Student: The target is a quercetin dioxygenase-like cupin family protein from Actinomycetes.

Target sequence: MSVVHAGDAEVHEMHGATFTSYVAPRTGSGELCAWRLDIKPDTTGVAHSVTREEVLYLLDGELRVTVEGVTHTVIKGDAVLVPAGATLRVDNLGPTTATAWVSTSVGLEGVLADGTRITPPWVS

Starting minibinder: MTKEEREAMKEKLEQALGDLEMRYIARNWLGKNSGGLVSDAALKALEESFLKAKKAIEEAIKALD

Predicted starting complex, target first:
Amino acid sequence: MSVVHAGDAEVHEMHGATFTSYVAPRTGSGELCAWRLDIKPDTTGVAHSVTREEVLYLLDGELRVTVEGVTHTVIKGDAVLVPAGATLRVDNLGPTTATAWVSTSVGLEGVLADGTRITPPWVS
Amino acid sequence: MTKEEREAMKEKLEQALGDLEMRYIARNWLGKNSGGLVSDAALKALEESFLKAKKAIEEAIKALD
Repeated sequence: MSVVHAGDAEVHEMHGATFTSYVAPRTGSGELCAWRLDIKPDTTGVAHSVTREEVLYLLDGELRVTVEGVTHTVIKGDAVLVPAGATLRVDNLGPTTATAWVSTSVGLEGVLADGTRITPPWVS
Repeated sequence: MTKEEREAMKEKLEQALGDLEMRYIARNWLGKNSGGLVSDAALKALEESFLKAKKAIEEAIKALD
């Protein structure tokens, strides 16, 4: 399937964030995953690491993105590279919903604080 | 409890809630996509356990306000 219409995207919600998965193995991708991330105001993210590189491009709002313990202010038009193995936390402490486009490779796992590995549904 | 102690505890509880949610969303998806290896009853039990734990953590966070 070459086009994934908004009605065909799979929506996942957790912890004040919405992950709208467009590109993933479920929609026929062999190499790339991509989703829209919407984060409500006053939302503290979950610290975890990712096993593959991840790119976040901010479409609207602002975020605080912490990569390997260093916090960056990210505004509309900025891109963030999260290296494979890096610890990541994304917070929306601003007054409006922040919206980003996020991409990674098929096979990404999240690693939680206790070392537990999970496969997020938005890359499945 | 000092202001600093309350904020530190709130941070720990927020992280625990996030970890709980991440575990649940991944496990629920895998169970639903298991080709029937995980029963509907097992998926519902997973959801009920998750919602109970989530509610408890949320109440603890609110108590620190």

Tutor: Every structure and effect here is predicted, and none comes from measurement.

Student: In short, what is the expected effect of G18I+M22H on binding?

Tutor: It is expected to diminish binding greatly. In the binder's first helix, Met22 rests against the target's Met14, Val46, His48 and Leu112, while Gly18 just grazes Val46. The variant has no reliable pose. Polar histidine may suit that greasy patch poorly, but the trial doesn't separate the replacements.

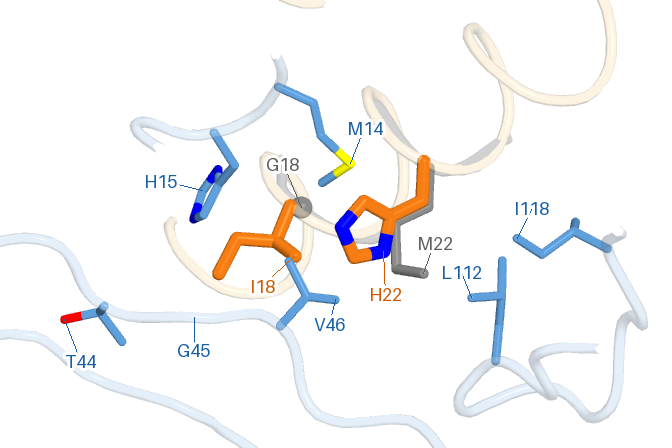
G18I+M22H overlaid on the earlier pose, with old side chains gray, new ones orange, and target residues, including Met14, Val46 and Leu112, blue. Only one of the repeated predictions is pictured each time, with dashes for its possible hydrogen bonds; the discussion ignores those that don't recur across predictions.

Student: Does the D19A+E21S variant bind less well than the starting design?

Tutor: Yes, less well, by prediction. Binder Glu21 touches target Met14 and hydrogen-bonds to His15, whereas the shorter serine reaches only Met14. Binder position 19 also loses some glancing contacts, and Met22 leaves target His48, so either replacement could contribute.

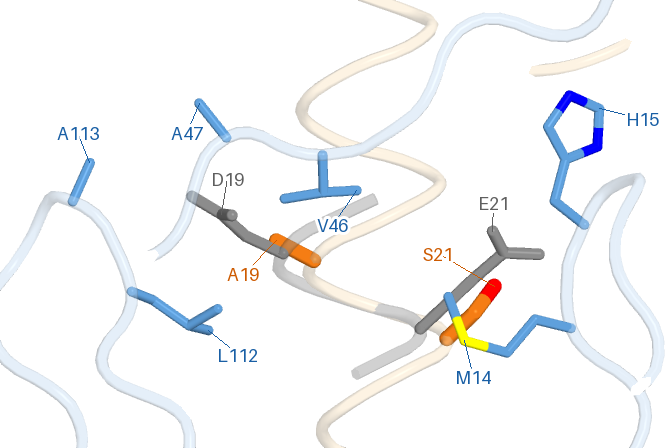
D19A+E21S beside target Met14, His15, Val46 and Ala113.

Student: How does I25V+N28D look for binding?

Tutor: Unremarkable, with predicted binding about unchanged. Valine keeps binder Ile25's contacts with target Met14 and Pro121, and neither residue at position 28 steadily touches the target. The starting design stays.

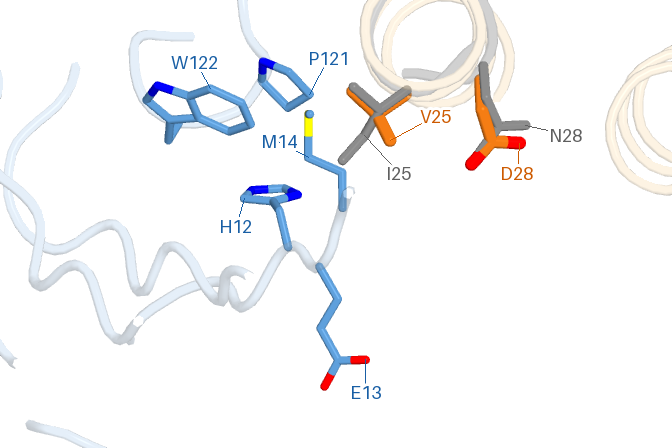
I25V+N28D near target Met14, Pro121 and Trp122.

Student: Assess whether Q15R damages binding.

Tutor: It doesn't; predicted binding improves. Binder Gln15 hydrogen-bonds to the backbone of target Ala47. Arginine instead bonds to the backbone of target Val111 and lies against Ala113. Binder Met22 gains target Pro120 and Trp122 while losing His48, and binder Arg23 gains target Ile118. The longer side chain may settle the helix against this stretch of the target. Q15R is carried forward.

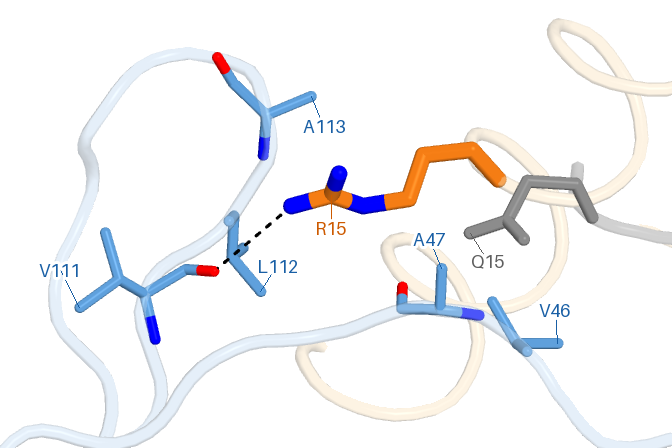
Q15R among target Ala47, Val111 and Ala113.

Student: What effect should I expect from adding I25V alone?

Tutor: A large predicted loss. Valine still touches target Met14 and Pro121 and adds Trp122, but binder Met22 loses Met14 and Trp122. Binder Glu14 gains a salt bridge to target Arg89, and binder Leu17 meets target Val46, suggesting a shifted helix. Valine is tolerated alongside Gln15 and Asp28, so its cost seems to depend on context.

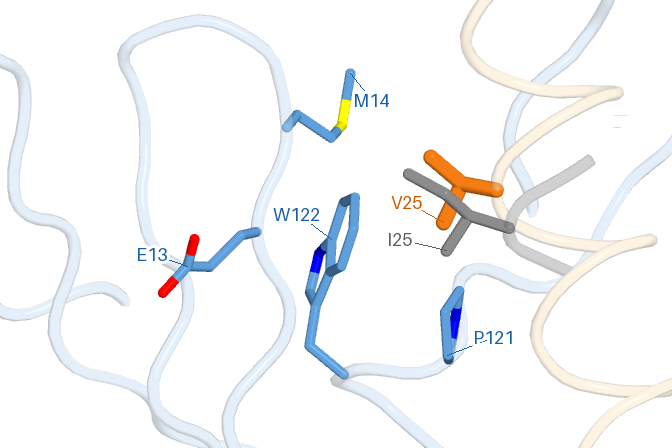
I25V beside target Met14, Pro121 and Trp122.

Student: Does M22E bind less well than the best design so far?

Tutor: Yes, far less well in the prediction, with no dependable pose. Binder Met22 nestles among target Met14, Leu112, Ile118, Pro120 and Trp122. Burying a charged carboxylate in that hydrophobic pocket is probably costly.

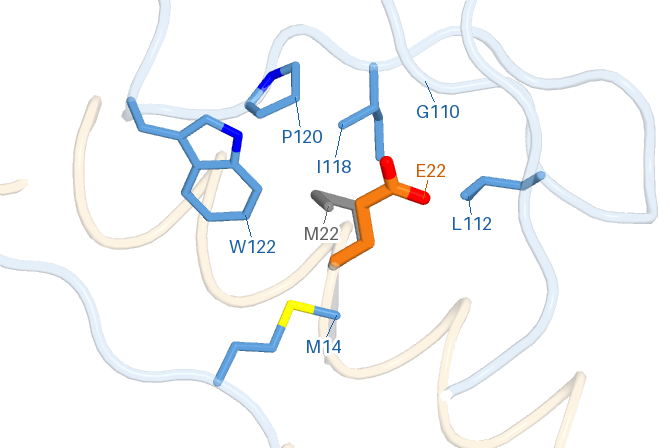
M22E overlaid on the earlier pose, with target Met14, Leu112 and Trp122.

Student: How does R15Q+M22Q look?

Tutor: Very poor; modelled binding deteriorates sharply, and the binder's placement is uncertain. It gives up both the arginine that reaches target Val111 and the methionine in the pocket. Glutamine is about methionine's size but polar, which may add to the cost of undoing Q15R.

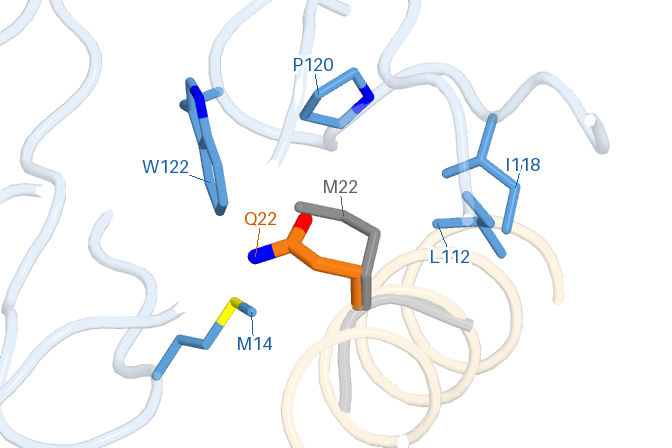
M22Q overlaid on the earlier pose, with target Leu112, Ile118 and Pro120.

Student: Assess whether R23Y damages binding.

Tutor: It does; predicted binding suffers badly. Binder Arg23 lies along target Leu112 and Ile118, forms a salt bridge with Asp114 and hydrogen-bonds to Thr116. Tyrosine keeps only Ile118. The site seems to favor a long, flexible chain with a positive tip.

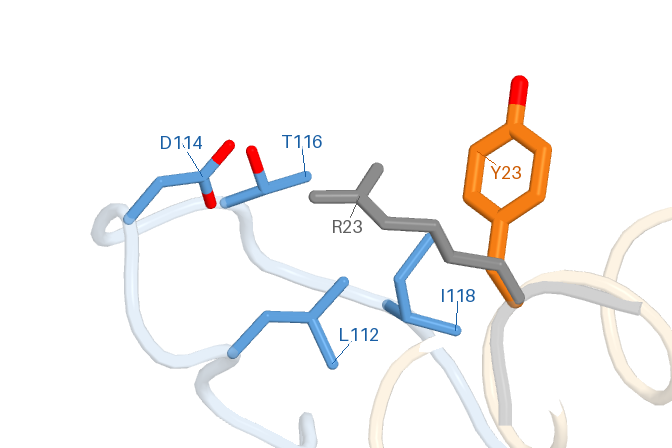
R23Y beside target Leu112, Asp114, Thr116 and Ile118.

Student: Briefly, what should I25K do to binding?

Tutor: It is expected to weaken it greatly, and no trustworthy pose emerges. Binder Ile25 sits against target Met14 and Pro121, nonpolar partners that probably offer lysine's charge no compensation for lost water.

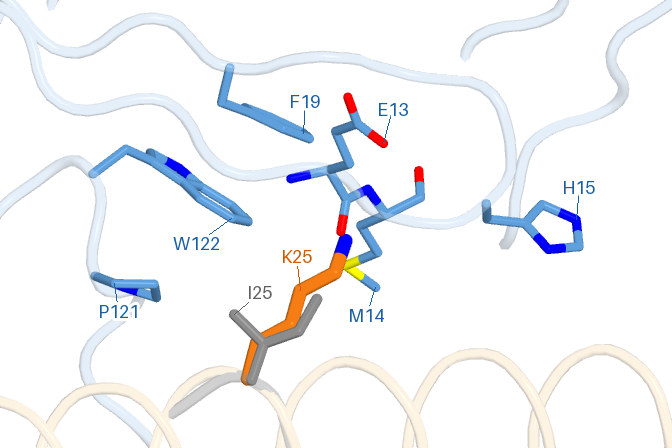
I25K overlaid on the earlier pose, with target Met14, Pro121 and Trp122.

Student: Does D19Y+A26F bind less well than the best design so far?

Tutor: Yes, much less well, as computed. Binder Asp19 touches target Leu112 and hydrogen-bonds to the Ala113 backbone, while binder Ala26 meets target Ile118. The aromatic rings may cost that bond or crowd the helix, but without a reliable pose the cause stays open.

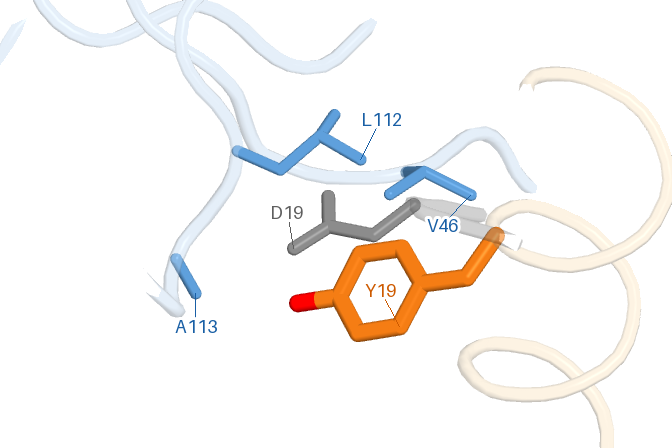
D19Y near target Val46, Leu112 and Ala113.

Student: How does R23T+A26G look for binding?

Tutor: Poor; predicted binding falls steeply, with no settled pose. Threonine cannot reproduce binder Arg23's salt bridge to target Asp114, and glycine removes the methyl group touching target Ile118. Both may also weaken the helix.

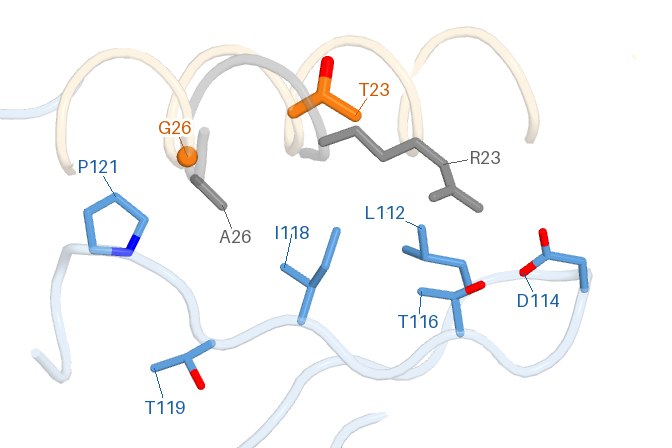
R23T+A26G overlaid on the earlier pose, with target Asp114, Thr116 and Ile118.

Student: Assess whether E14A+E21Y damages binding.

Tutor: It does; computed binding suffers heavily, and the pose is unresolved. Binder Glu14 only brushes target Val46, whereas binder Glu21 touches target Met14 and bonds to the His15 backbone. That makes E21Y the likelier cause, though it isn't isolated.

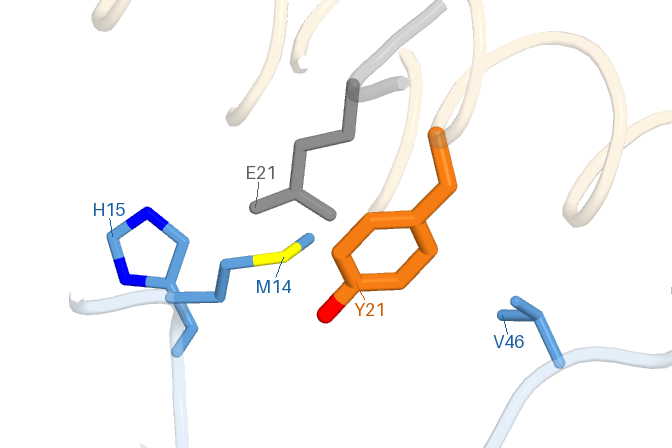
E21Y beside target Met14, His15 and Val46.

Student: What is the expected effect of A26L?

Tutor: Binding is expected to drop sharply, with no convincing pose. Leucine is hydrophobic like binder Ala26, so size is the likely problem: there seems to be little room against target Ile118.

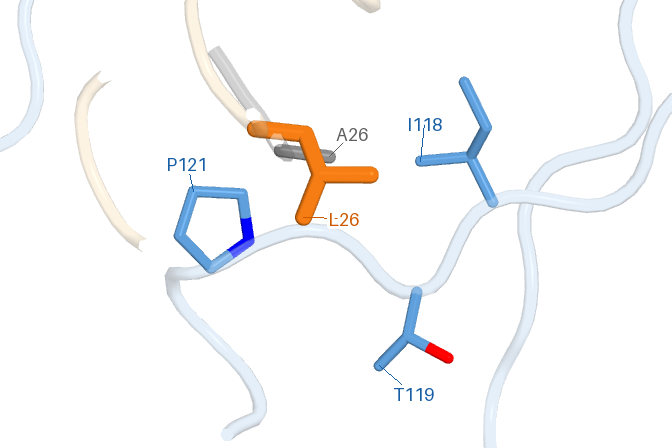
A26L beside target Ile118, Thr119 and Pro121.

Student: Does W29Y bind less well than the best design so far?

Tutor: Yes, it is predicted to bind less well. Like binder Trp29, tyrosine hydrogen-bonds to target Glu10 and rests on Glu10 and Pro121, but it trades Ser124 for His12. These similar contacts don't clearly explain the loss; tryptophan's broader ring may cover the surface better.

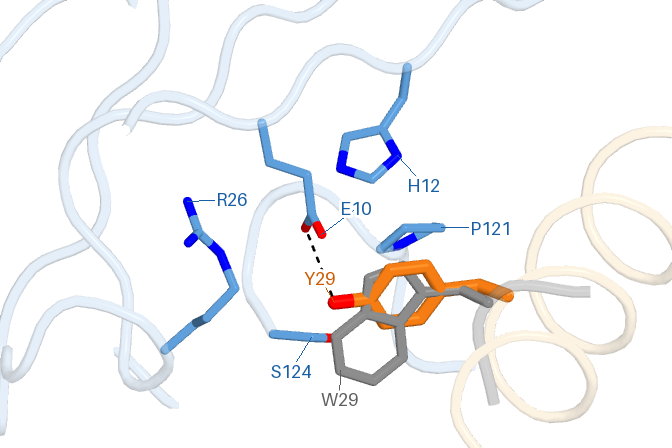
W29Y among target Glu10, His12, Pro121 and Ser124.

Student: How does R23F look?

Tutor: Very poor; predicted binding deteriorates greatly, leaving no credible pose. Phenylalanine has neither the charge for target Asp114 nor a side-chain donor for Thr116. As with tyrosine, a ring seems no substitute for binder Arg23.

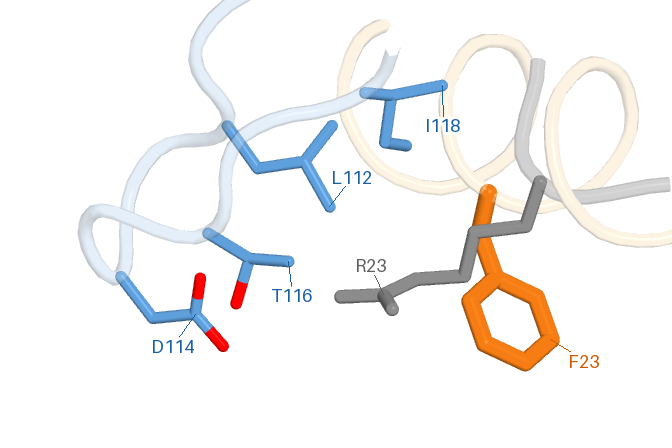
R23F near target Leu112, Asp114, Thr116 and Ile118.

Student: Assess whether I25V+A26S damages binding.

Tutor: It does, severely, in the prediction, and the binder cannot be placed reliably. Serine brings a hydroxyl to where alanine meets nonpolar target Ile118. But I25V alone is already very costly in this design, so serine's share is unknown.

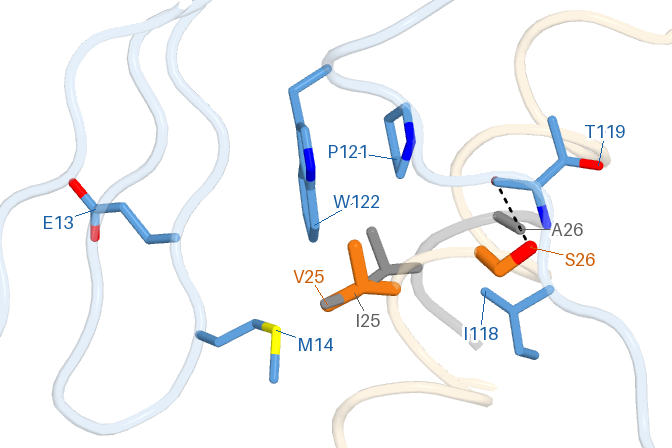
I25V+A26S beside target Met14, Ile118 and Pro121.

Student: What should E14Q+A26I do?

Tutor: It is expected to diminish binding greatly, with no clear pose. Binder Glu14 hardly meets the target, so crowding of target Ile118 by isoleucine is the more plausible cause, in line with A26L.

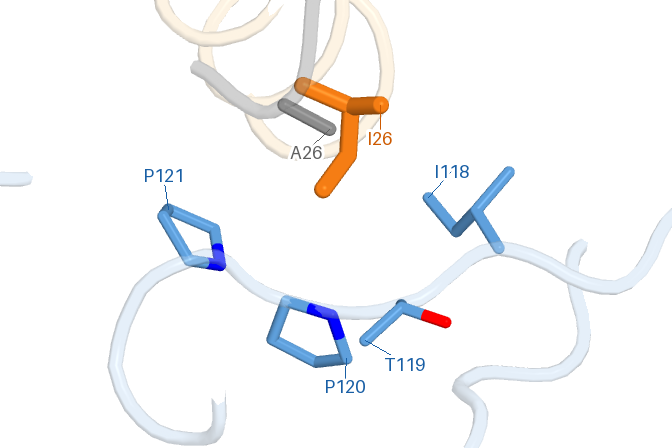
A26I near target Ile118, Thr119, Pro120 and Pro121.

Student: Does R15I+E21K bind less well than the best design so far?

Tutor: Yes, far less well as modelled, and its placement is doubtful. Isoleucine cannot make binder Arg15's hydrogen bond to target Val111, and lysine reverses the charge of binder Glu21 beside target His15. Either could matter.

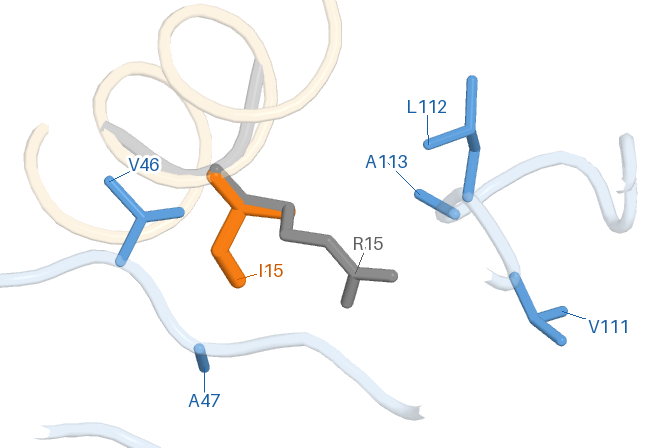
R15I overlaid on the earlier pose, with target Val111, Leu112 and Ala113.

Student: How does G18W+E58Q look for binding?

Tutor: Promising: predicted binding improves. Binder Gly18 only skims target Met14 and Val46, whereas tryptophan spreads across Met14, His15, Val46 and His48. Binder Arg15 gains target Val46, and target His15 gains a contact from binder Leu17 and a hydrogen bond from Glu21. Position 58, in the binder's second helix, has no steady target contact before or after. The ring filling open space is thus the likely reason, though it isn't tested alone. Both replacements are kept.

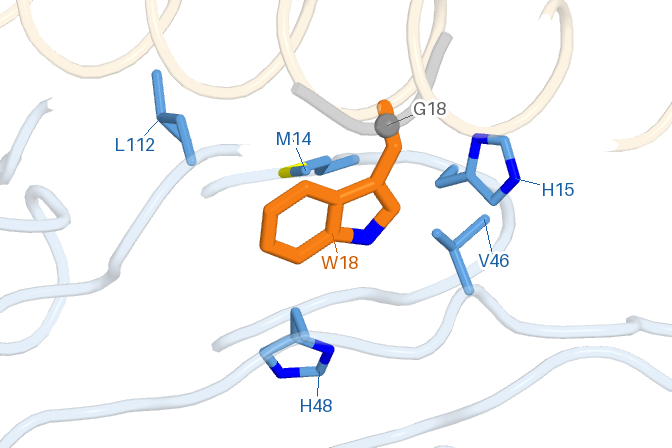
G18W among target Met14, His15, Val46 and His48.

Student: Which design is best overall?

Tutor: Q15R+G18W+E58Q, which has a confidently modelled interface and is predicted to bind far better than the start.

Its sequence: MTKEEREAMKEKLERALWDLEMRYIARNWLGKNSGGLVSDAALKALEESFLKAKKAIQEAIKALD

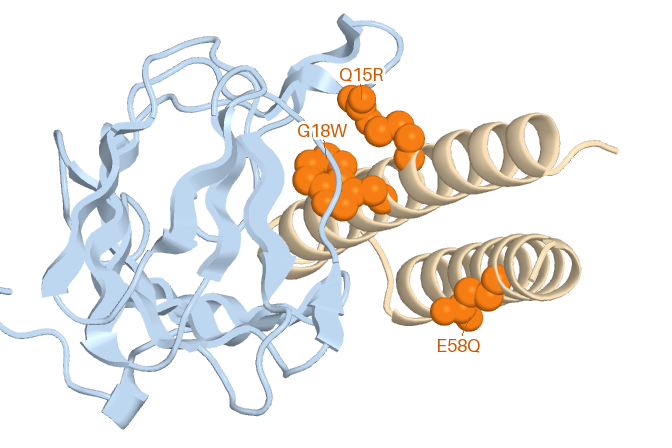
The final complex, with the target pale blue, the binder pale orange and the Q15R+G18W+E58Q side chains as orange spheres.

Student: What does this target want from a binder?

Tutor: The predictions favor one helix with a hydrophobic face. On the binder, that means Met22 in the pocket around target Met14, Leu112 and Trp122, Ile25 against target Pro121, and a small Ala26 against target Ile118. Broad rings flank them, Trp18 by target His15 and Val46, and Trp29 by target Glu10 and Pro121.

Around that face, they favor polar anchors: binder Arg15 and Asp19 bonding to the target backbone at Val111 and Ala113, binder Glu21 at target His15, and binder Arg23 paired with target Asp114. They argue against charge at binder positions 22 and 25, aromatic rings at 23, bulk at 26 and tyrosine at 29, and they make even trimming Ile25 to valine a risk.